The target is the bacterial DUF4375 domain-containing protein.

Target sequence: MAETGRLSPKTVVVLRLIADGQGYGQIVDGHPSITYLDIFAAAREALELNEAPSDYQQRLVAIKAEFPMAYEPWSAEDDEHLQAMHAAEDSMAEMVETFQRQPSAIRSRLSKLGLS

Starting binder sequence: SSEEDYDRYRALLHSINKKLLLLMYRAFIEGVRAGAFTAAEIYEMAVFLRSRFNRMLERADEFGLSPEERAIFEKQLDQVEDILHDRFGQ

Backbone model:
């Protein structure tokens, strides 16, 4: 992941001037390095930073890309299927392929069912 | 609780985003009036603003828009649409 949690220095300067109560014309007239485009861009930068997925949401997306059923509830039907696979001595790899869940989730469910 | 903390965080983000969109709109309008932008810049900014106004208004309940805020954003969207139509045939 690229680092994304920071506003550029120019954006910080612009937003501070606005927070101090300066009008946009005053900012542009009083700061030769700041244009109306810079003021728009400062607000856009902050908005887009807020729109970015959280670390939790990014991790959830990545996990579900590999394990689509991760964190979904176990149904009674899936519990019965898991018990049958365990009784048949099917491998963890076969169970992962069947249930599309992390190996740790499958191990945890087996434990809750009294099979490990 | 962690659910209440997440709800507060989300509400804060929505409040900040409303203010940022208003700021962007004002900077756009004032800059257009000041002759500060090229045609390409006006088009890009107007398209961006239209996208974000539509998103906000489609999710008005999620963003907690008051009737007053909704009316303001609808007027601002109308102005952005007028600029797109009048200058670019959009």

Every structure and every effect on binding described here is computed from models, and none has been tested by experiment.

## L12R and L13K

Leu12 and Leu13 sit side by side on helix 1 of the binder. The first mutant replaces both with positively charged residues, L12R and L13K. Does the starting design gain or lose by it?

The mutant is expected to be a stronger binder, and it becomes the running best. Neither leucine has a steady contact with the target beforehand. Afterwards Arg12 still has none, but Lys13 packs against the target's Asn50, its side chain hydrogen-bonds to the backbone of Asn50 and Ala52, and its own backbone also bonds to Asn50. Nearby, the binder's Tyr6 now packs on Tyr56, Tyr9 hydrogen-bonds to Ser54 and Ile16 packs on Asn50, while Asn17 gives up its hydrogen bond to Asn50. A likely reason is that a polar, charged side chain suits this polar stretch of the target better than a greasy one. The mutations came together, so the gain cannot be assigned to either alone.

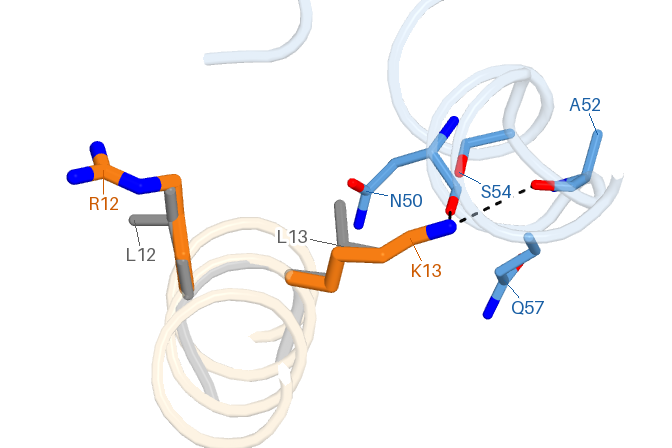
Close-up of L12R and L13K near target residues Asn50, Ala52, Ser54 and Gln57, with the old side chains gray, the new ones orange and the target's residues blue. Here and below, any dashes link polar atoms that lie close in one sampled model; some don't hold up in repeat predictions, and the text doesn't count them.

## I16V

Ile16 lies one helical turn further along helix 1. What does trimming it slightly, with I16V, do to the running best?

The predicted effect is neutral, and the running best stays as it was. Ile16 packs on the target's Asn50, and Val16 does the same. Both side chains are small, branched and hydrophobic, so the swap probably changes too little to matter.

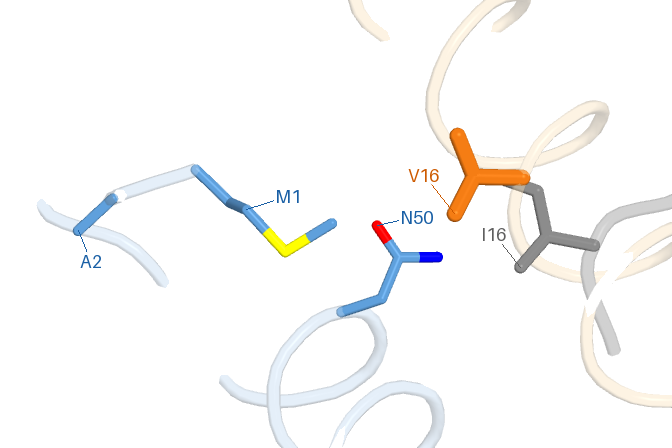
Close-up of I16V, with target residues Met1, Ala2 and Asn50 drawn.

## M24Y and L49Y

This mutant places a tyrosine on each helix of the binder: M24Y on helix 1 and L49Y on helix 2. How well does the interface take them?

Badly, according to the models: the mutant is expected to be a much weaker binder, so neither mutation is kept. In the running best, Met24 packs on the target's Phe40, Ala43, Arg44 and Leu47. Tyr24 keeps only Ala43 from that set and turns to Leu15, Ile18, Ile39 and Ala42 instead. Tyr49 still packs on Phe40, as Leu49 does. Around them, the binder's Ala27 and Phe28 lose their packing on Phe40 and Leu23 loses Ala43, although Phe48 gains Phe40. Bulky rings with a polar hydroxyl probably fit poorly into this largely hydrophobic region, but the pair does not show which tyrosine does more harm.

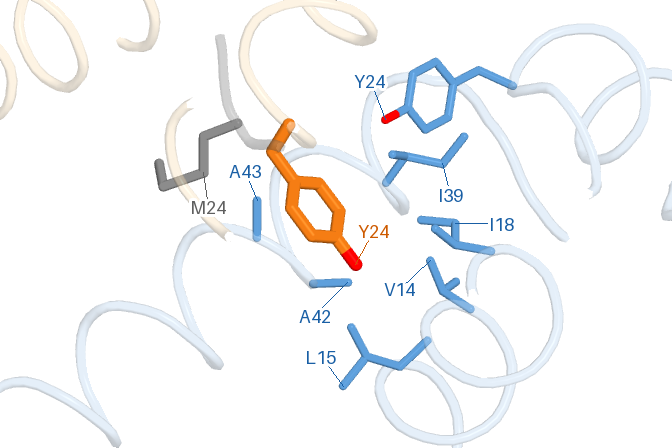
Close-up of M24Y, with target residues Val14, Leu15, Ile18, Tyr24, Ile39, Ala42 and Ala43 drawn.

## E3V and R26K

Here one mutation is near the start of helix 1, E3V, and the other near its far end, R26K. Does the combination shift the prediction?

It makes no real difference, and the running best is unchanged. Glu3 has no steady target contact, and Val3 does little more than brush the target's Glu72. Lys26 packs on Tyr24 just as Arg26 does. The binder's Tyr6 and Tyr9 both lose their packing on Tyr56, a loss the neutral prediction does not reflect. At position 26, a long, positively charged side chain is present either way, which probably explains why that contact survives.

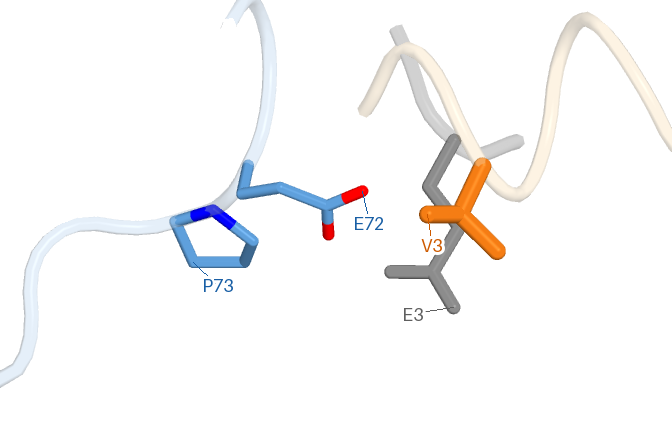
Close-up of E3V, with target residues Glu72 and Pro73 drawn.

## R26H and M45A

Position 26 changes again, now with R26H, alongside M45A on helix 2. What should follow from exchanging a long chain for a ring and another for a mere stub?

The predicted effect is again close to nil, so the running best stands. His26 keeps the packing on the target's Tyr24. Ala45 still reaches Phe40 but no longer touches Leu37, which Met45 covers. The backbone of the binder's Leu23 also loses its hydrogen bond to Tyr24. Since alanine is small but still hydrophobic, the contact it retains with Phe40 may be enough here.

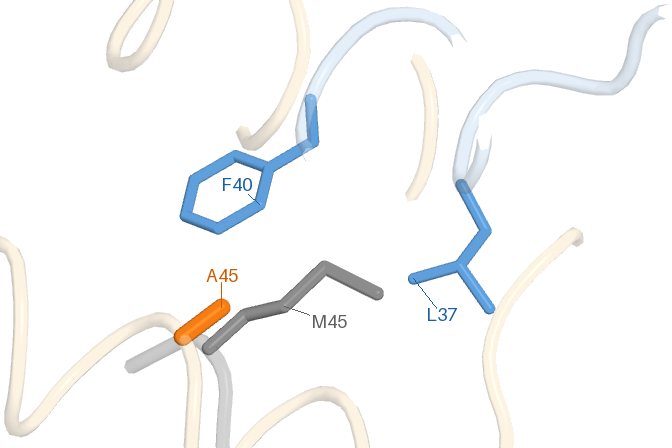
Close-up of M45A, with target residues Leu37 and Phe40 drawn.

## L23F and A27L

Leu23 and Ala27 are a turn apart on helix 1. The next mutant enlarges both with L23F and A27L. Does more hydrophobic surface mean better binding?

Not in this case: the mutant is expected to be a weaker binder and is set aside. The new side chains do touch more of the target. Phe23 keeps Ile18, Tyr24 and Ala43 and adds Ile39, while Leu27 keeps Tyr24, Ile39 and Phe40 and adds Tyr36. Their neighbors pay for it, however: Arg26 loses Tyr24, Phe28 loses Phe40 and Ala34 loses Tyr36. The extra bulk probably crowds a surface that is already well filled. Which of the two is to blame remains open.

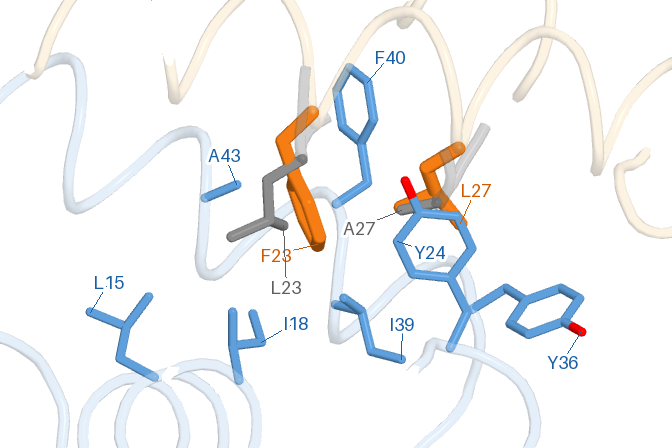
Close-up of L23F and A27L, with target residues Leu15, Ile18, Tyr24, Tyr36, Ile39, Phe40 and Ala43 drawn.

## E30V and M45Y

E30V removes a negative charge late in helix 1, and M45Y puts an aromatic ring on helix 2. Where does this leave the running best?

It remains in place, because the predicted effect of the mutant is negative. At the mutated positions the contacts look sound: Val30 keeps the target's Tyr24 and adds Tyr36, and Tyr45 packs on Leu37 and Phe40 as Met45 does. The losses are elsewhere in the binder, where Asn17 no longer packs on Leu47, Leu23 no longer packs on Tyr24 and Leu49 no longer packs on Phe40. Tyrosine is bulkier and more polar than methionine, which may disturb the hydrophobic packing, but a share of the harm could equally come from E30V.

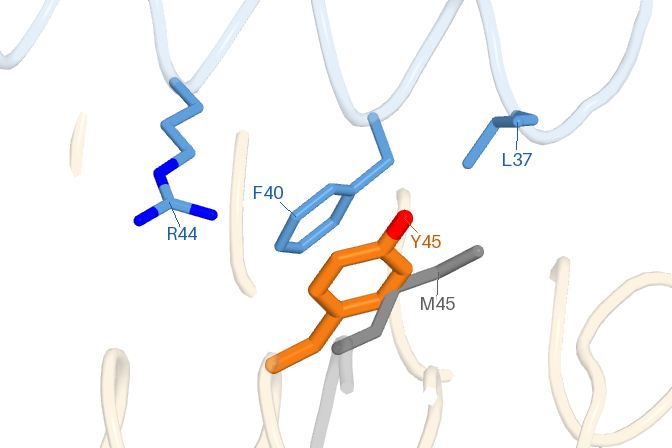
Close-up of M45Y, with target residues Leu37, Phe40 and Arg44 drawn.

## L23I

Leucine and isoleucine have the same atoms, arranged differently. Can L23I, on its own in helix 1, matter at all?

The models say it can: this mutant is expected to be a stronger binder and becomes the running best, now carrying Arg12, Lys13 and Ile23. Ile23 packs on the target's Ile18, Tyr24 and Ala43, exactly as Leu23 does, though the backbone hydrogen bond to Tyr24 is gone. Elsewhere, the binder's Leu20 gains packing on Ala43 and Glu30 gains Tyr36. The different branching may simply fit the pocket better, but the contacts explain the improvement only in part.

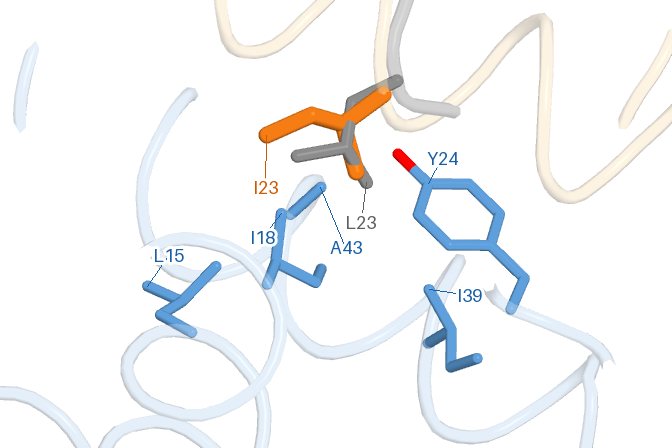
Close-up of L23I, with target residues Leu15, Ile18, Tyr24, Ile39 and Ala43 drawn.

## R26I and R52K

One arginine on each helix is replaced: R26I loses its charge, and R52K keeps it. How does the new running best respond?

It hardly responds, and neither mutation is carried forward. Ile26 still packs on the target's Tyr24. Lys52 keeps both its packing on Leu47 and its salt bridge with Glu51, losing only the packing on Glu51. The binder's Glu30 drops its contact with Tyr24. The preserved positive charge opposite Glu51 is a plausible reason why R52K is tolerated.

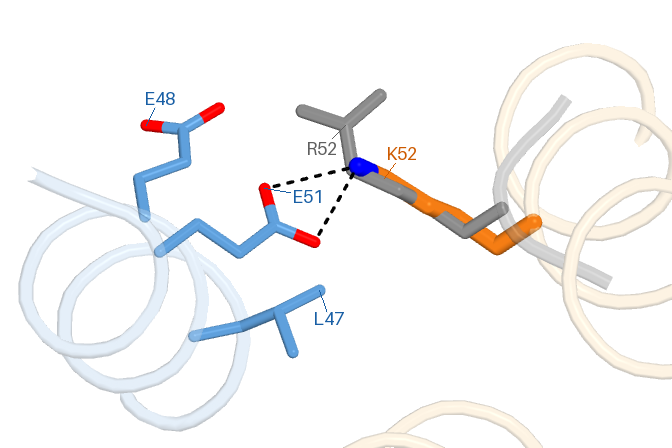
Close-up of R52K, with target residues Leu47, Glu48 and Glu51 drawn.

## F48N

Phe48 is a large aromatic residue on helix 2. What happens when F48N swaps it for something small and polar?

The predicted effect is about neutral, and the running best keeps its phenylalanine. Phe48 packs on the target's Arg44 and Leu47, whereas Asn48 only grazes Arg44. In return, the binder's Arg52 forms a salt bridge with the target's Glu48. That new pairing of opposite charges may offset the lost packing.

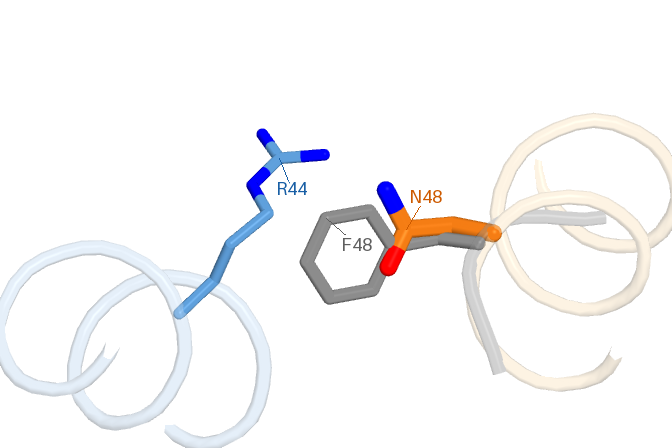
Close-up of F48N, with target residue Arg44 drawn.

## M24F

M24F puts an aromatic ring at position 24 of helix 1, this time without a hydroxyl and without a partner mutation. Is that acceptable?

The mutant is expected to be a weaker binder, so Met24 stays. Phe24 retains the target's Phe40, Ala43 and Arg44 and even adds Leu47. The binder's Phe48, meanwhile, gives up Arg44 and Leu47 for Phe40. A stiff ring probably adapts less well to this surface than methionine's flexible chain, and it seems to push a neighbor aside. Because the mutation stands alone, the loss can be laid to position 24 itself.

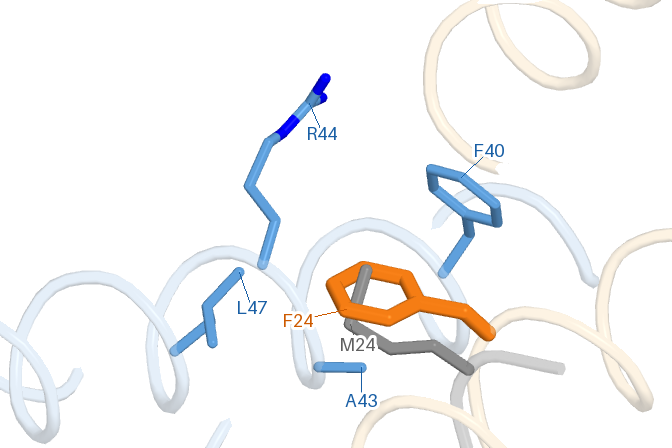
Close-up of M24F, with target residues Phe40, Ala43, Arg44 and Leu47 drawn.

## F48Y and L49Y

Two adjacent residues on helix 2 become tyrosine, through F48Y and L49Y. Does the running best tolerate the pair?

No; the predicted effect is strongly negative, and both are dropped. Tyr48 holds on to the target's Arg44 and trades Leu47 for Phe40, while Tyr49 keeps Leu49's contact with Phe40. On helix 1 of the binder, Leu20 and Ile23 lose Ala43 and Ala27 loses Phe40, although the backbone of Ile23 gains a hydrogen bond to Tyr24. Added size and polarity at position 49 probably upset the hydrophobic packing, but the two mutations are not separated here.

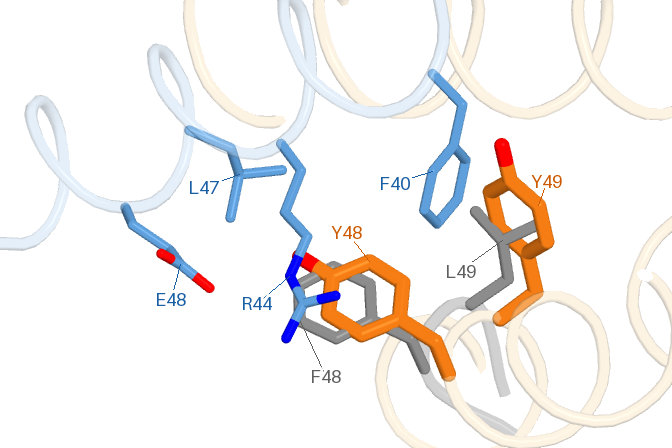
Close-up of F48Y and L49Y, with target residues Phe40, Arg44, Leu47 and Glu48 drawn.

## M45V

Position 45 on helix 2 is tested alone with M45V. Is the full length of methionine needed?

Apparently not, since the predicted effect is negligible; the running best still keeps Met45. Val45 packs on the target's Phe40 but lets go of Leu37, which the binder's Glu41 picks up. Phe48 gains Phe40 and loses Leu47, while Phe28 loses Phe40 and Arg52 loses Leu47. A smaller hydrophobic residue probably suffices because it still covers Phe40.

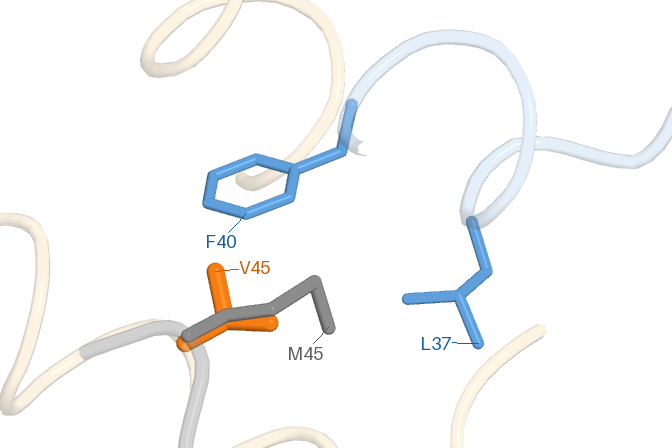
Close-up of M45V, with target residues Leu37 and Phe40 drawn.

## S2Y and E3F

Two aromatic residues go in at the start of helix 1: S2Y and E3F. Do they find something to hold?

The mutant is predicted to bind about as well as the running best, which is left alone. Ser2 packs on the target's Tyr71, but Tyr2 has no steady contact. Glu3 only skims the loop from Tyr71 to Trp74, whereas Phe3 packs properly on Tyr71 and Glu72. The binder's Tyr9 loses Tyr56. Gains and losses may roughly cancel at this edge of the interface.

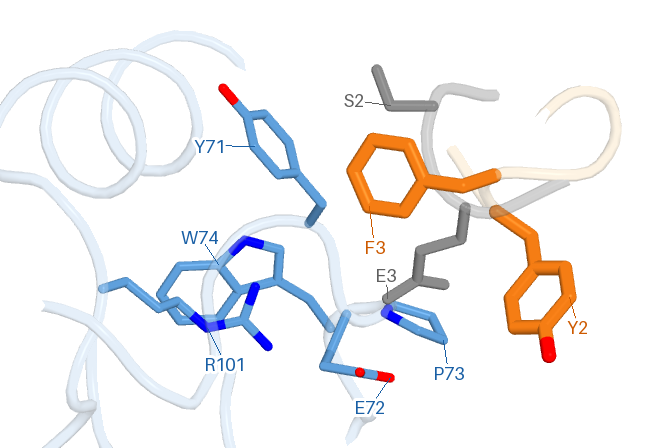
Close-up of S2Y and E3F, with target residues Tyr71, Glu72, Pro73, Trp74 and Arg101 drawn.

## E30D

E30D shortens an acidic side chain late in helix 1 and leaves its charge alone. Is the shorter reach costly?

Little changes in the prediction, and Glu30 stays in the running best. Glu30 packs on the target's Tyr24 and Tyr36, while Asp30 keeps only Tyr36. The retained charge and the surviving contact may be why the shortening is tolerated.

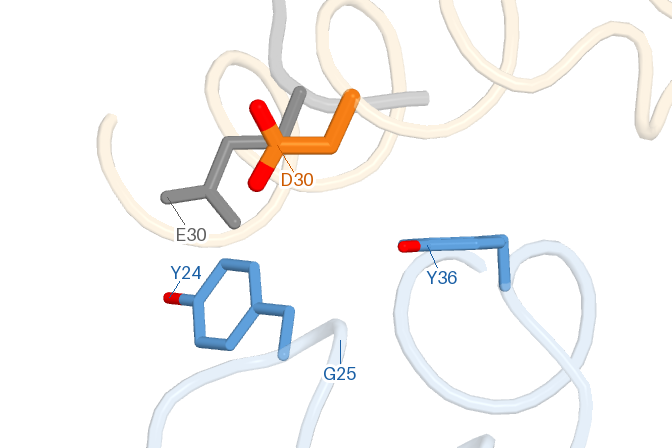
Close-up of E30D, with target residues Tyr24, Gly25 and Tyr36 drawn.

## E3V

E3V returns, now without a companion and on the current running best. Does it do anything by itself?

It is expected to leave binding essentially as it was, and Glu3 is retained. Val3 packs on the target's Tyr71 and Glu72, a firmer hold than Glu3's light touch along that loop. A small hydrophobic side chain probably gains too little at this edge to register.

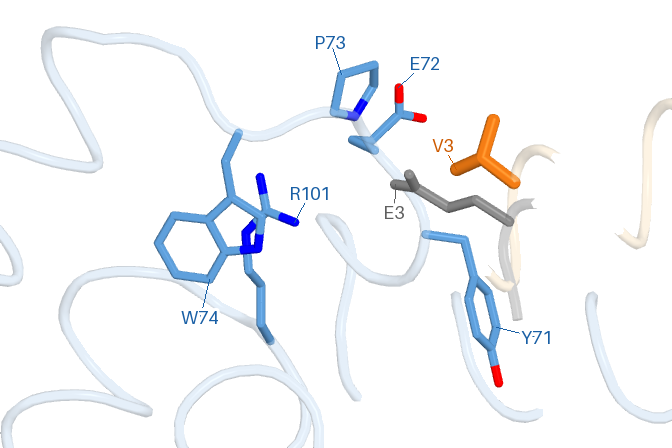
Close-up of E3V, with target residues Tyr71, Glu72, Pro73, Trp74 and Arg101 drawn.

## K13N

Lys13 came in with the first mutant. What does K13N, which keeps the polarity but removes the length and charge, cost the running best?

Almost nothing, by this prediction, and Lys13 remains. That is surprising from the contacts: Asn13 merely touches the target's Asn50, and the hydrogen bonds to Asn50 and Ala52 vanish. Ile16 also loses Asn50, although the backbone of Ser2 gains a hydrogen bond to Tyr56. The contacts do not explain the neutral result, which also warns against crediting the earlier gain to Lys13's hydrogen bonds.

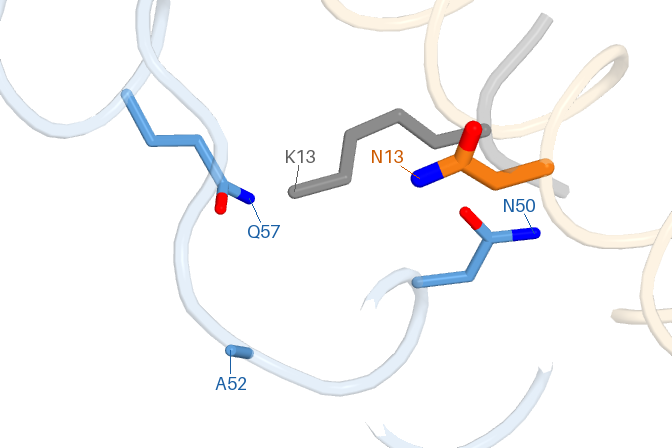
Close-up of K13N, with target residues Asn50, Ala52 and Gln57 drawn.

## Y6W

Tyr6 is an aromatic residue in the first half of helix 1. Does Y6W, with its larger ring system, improve on it?

No change of note is predicted, so Tyr6 stays. Trp6 keeps its packing on the target's Leu60 but loses Tyr56, and the binder's Tyr9 loses Tyr56 as well. Another aromatic residue still covers Leu60, which may be enough to hold the prediction level.

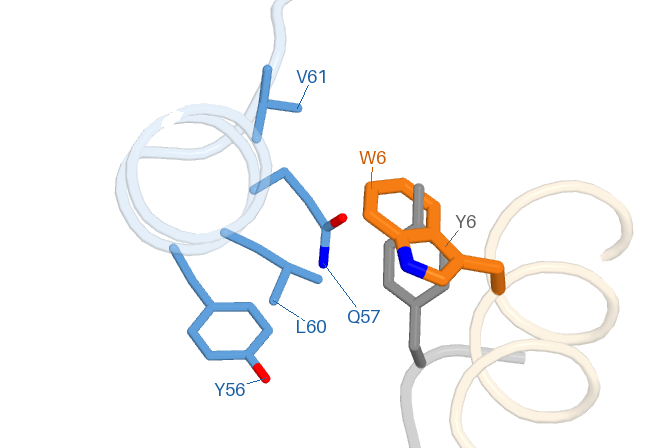
Close-up of Y6W, with target residues Tyr56, Gln57, Leu60 and Val61 drawn.

## The final design

The overall best is the starting design with L12R, L13K and L23I, and it is expected to be a stronger binder than the start.

Final binder sequence: SSEEDYDRYRARKHSINKKLLLIMYRAFIEGVRAGAFTAAEIYEMAVFLRSRFNRMLERADEFGLSPEERAIFEKQLDQVEDILHDRFGQ

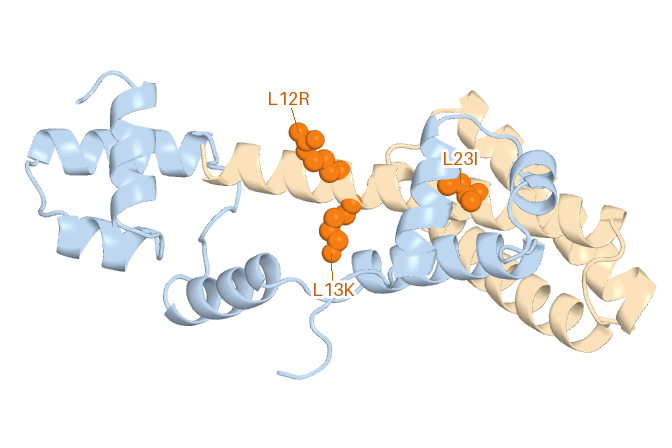
The whole final complex, with the target pale blue, the binder pale orange and the side chains that differ from the start shown as orange spheres.

## What this target wants from a binder

The predictions favor a hydrophobic core on the binder that meets the target's Ile18, Tyr24, Phe40, Ala43 and Leu47. Position 23 does best with isoleucine. Position 24 wants flexible methionine, as phenylalanine alone weakens the predicted binding. Leucine is the safe choice at 49, because both mutants with tyrosine there fare much worse, though each carried a second mutation. Position 45 accepts smaller hydrophobic residues, and tyrosine there is suspect but was never tested alone. Enlarging 23 and 27 together is also best avoided.

Around this core, charge and polarity have their place. A positive residue at 52 pairs with the target's Glu51, and lysine serves as well as arginine. Replacing the leucines at 12 and 13 with charged residues helps as a pair, yet asparagine at 13 does about equally well, so polarity there may matter more than any particular hydrogen bond. Positions 3, 6, 16 and 26 tolerate the changes tried, and so does 30 when its acid is kept. Phenylalanine at 48 can even give way to asparagine. Overall, the predictions favor preserving the snug core over adding bulk, even where a larger side chain gains contacts of its own.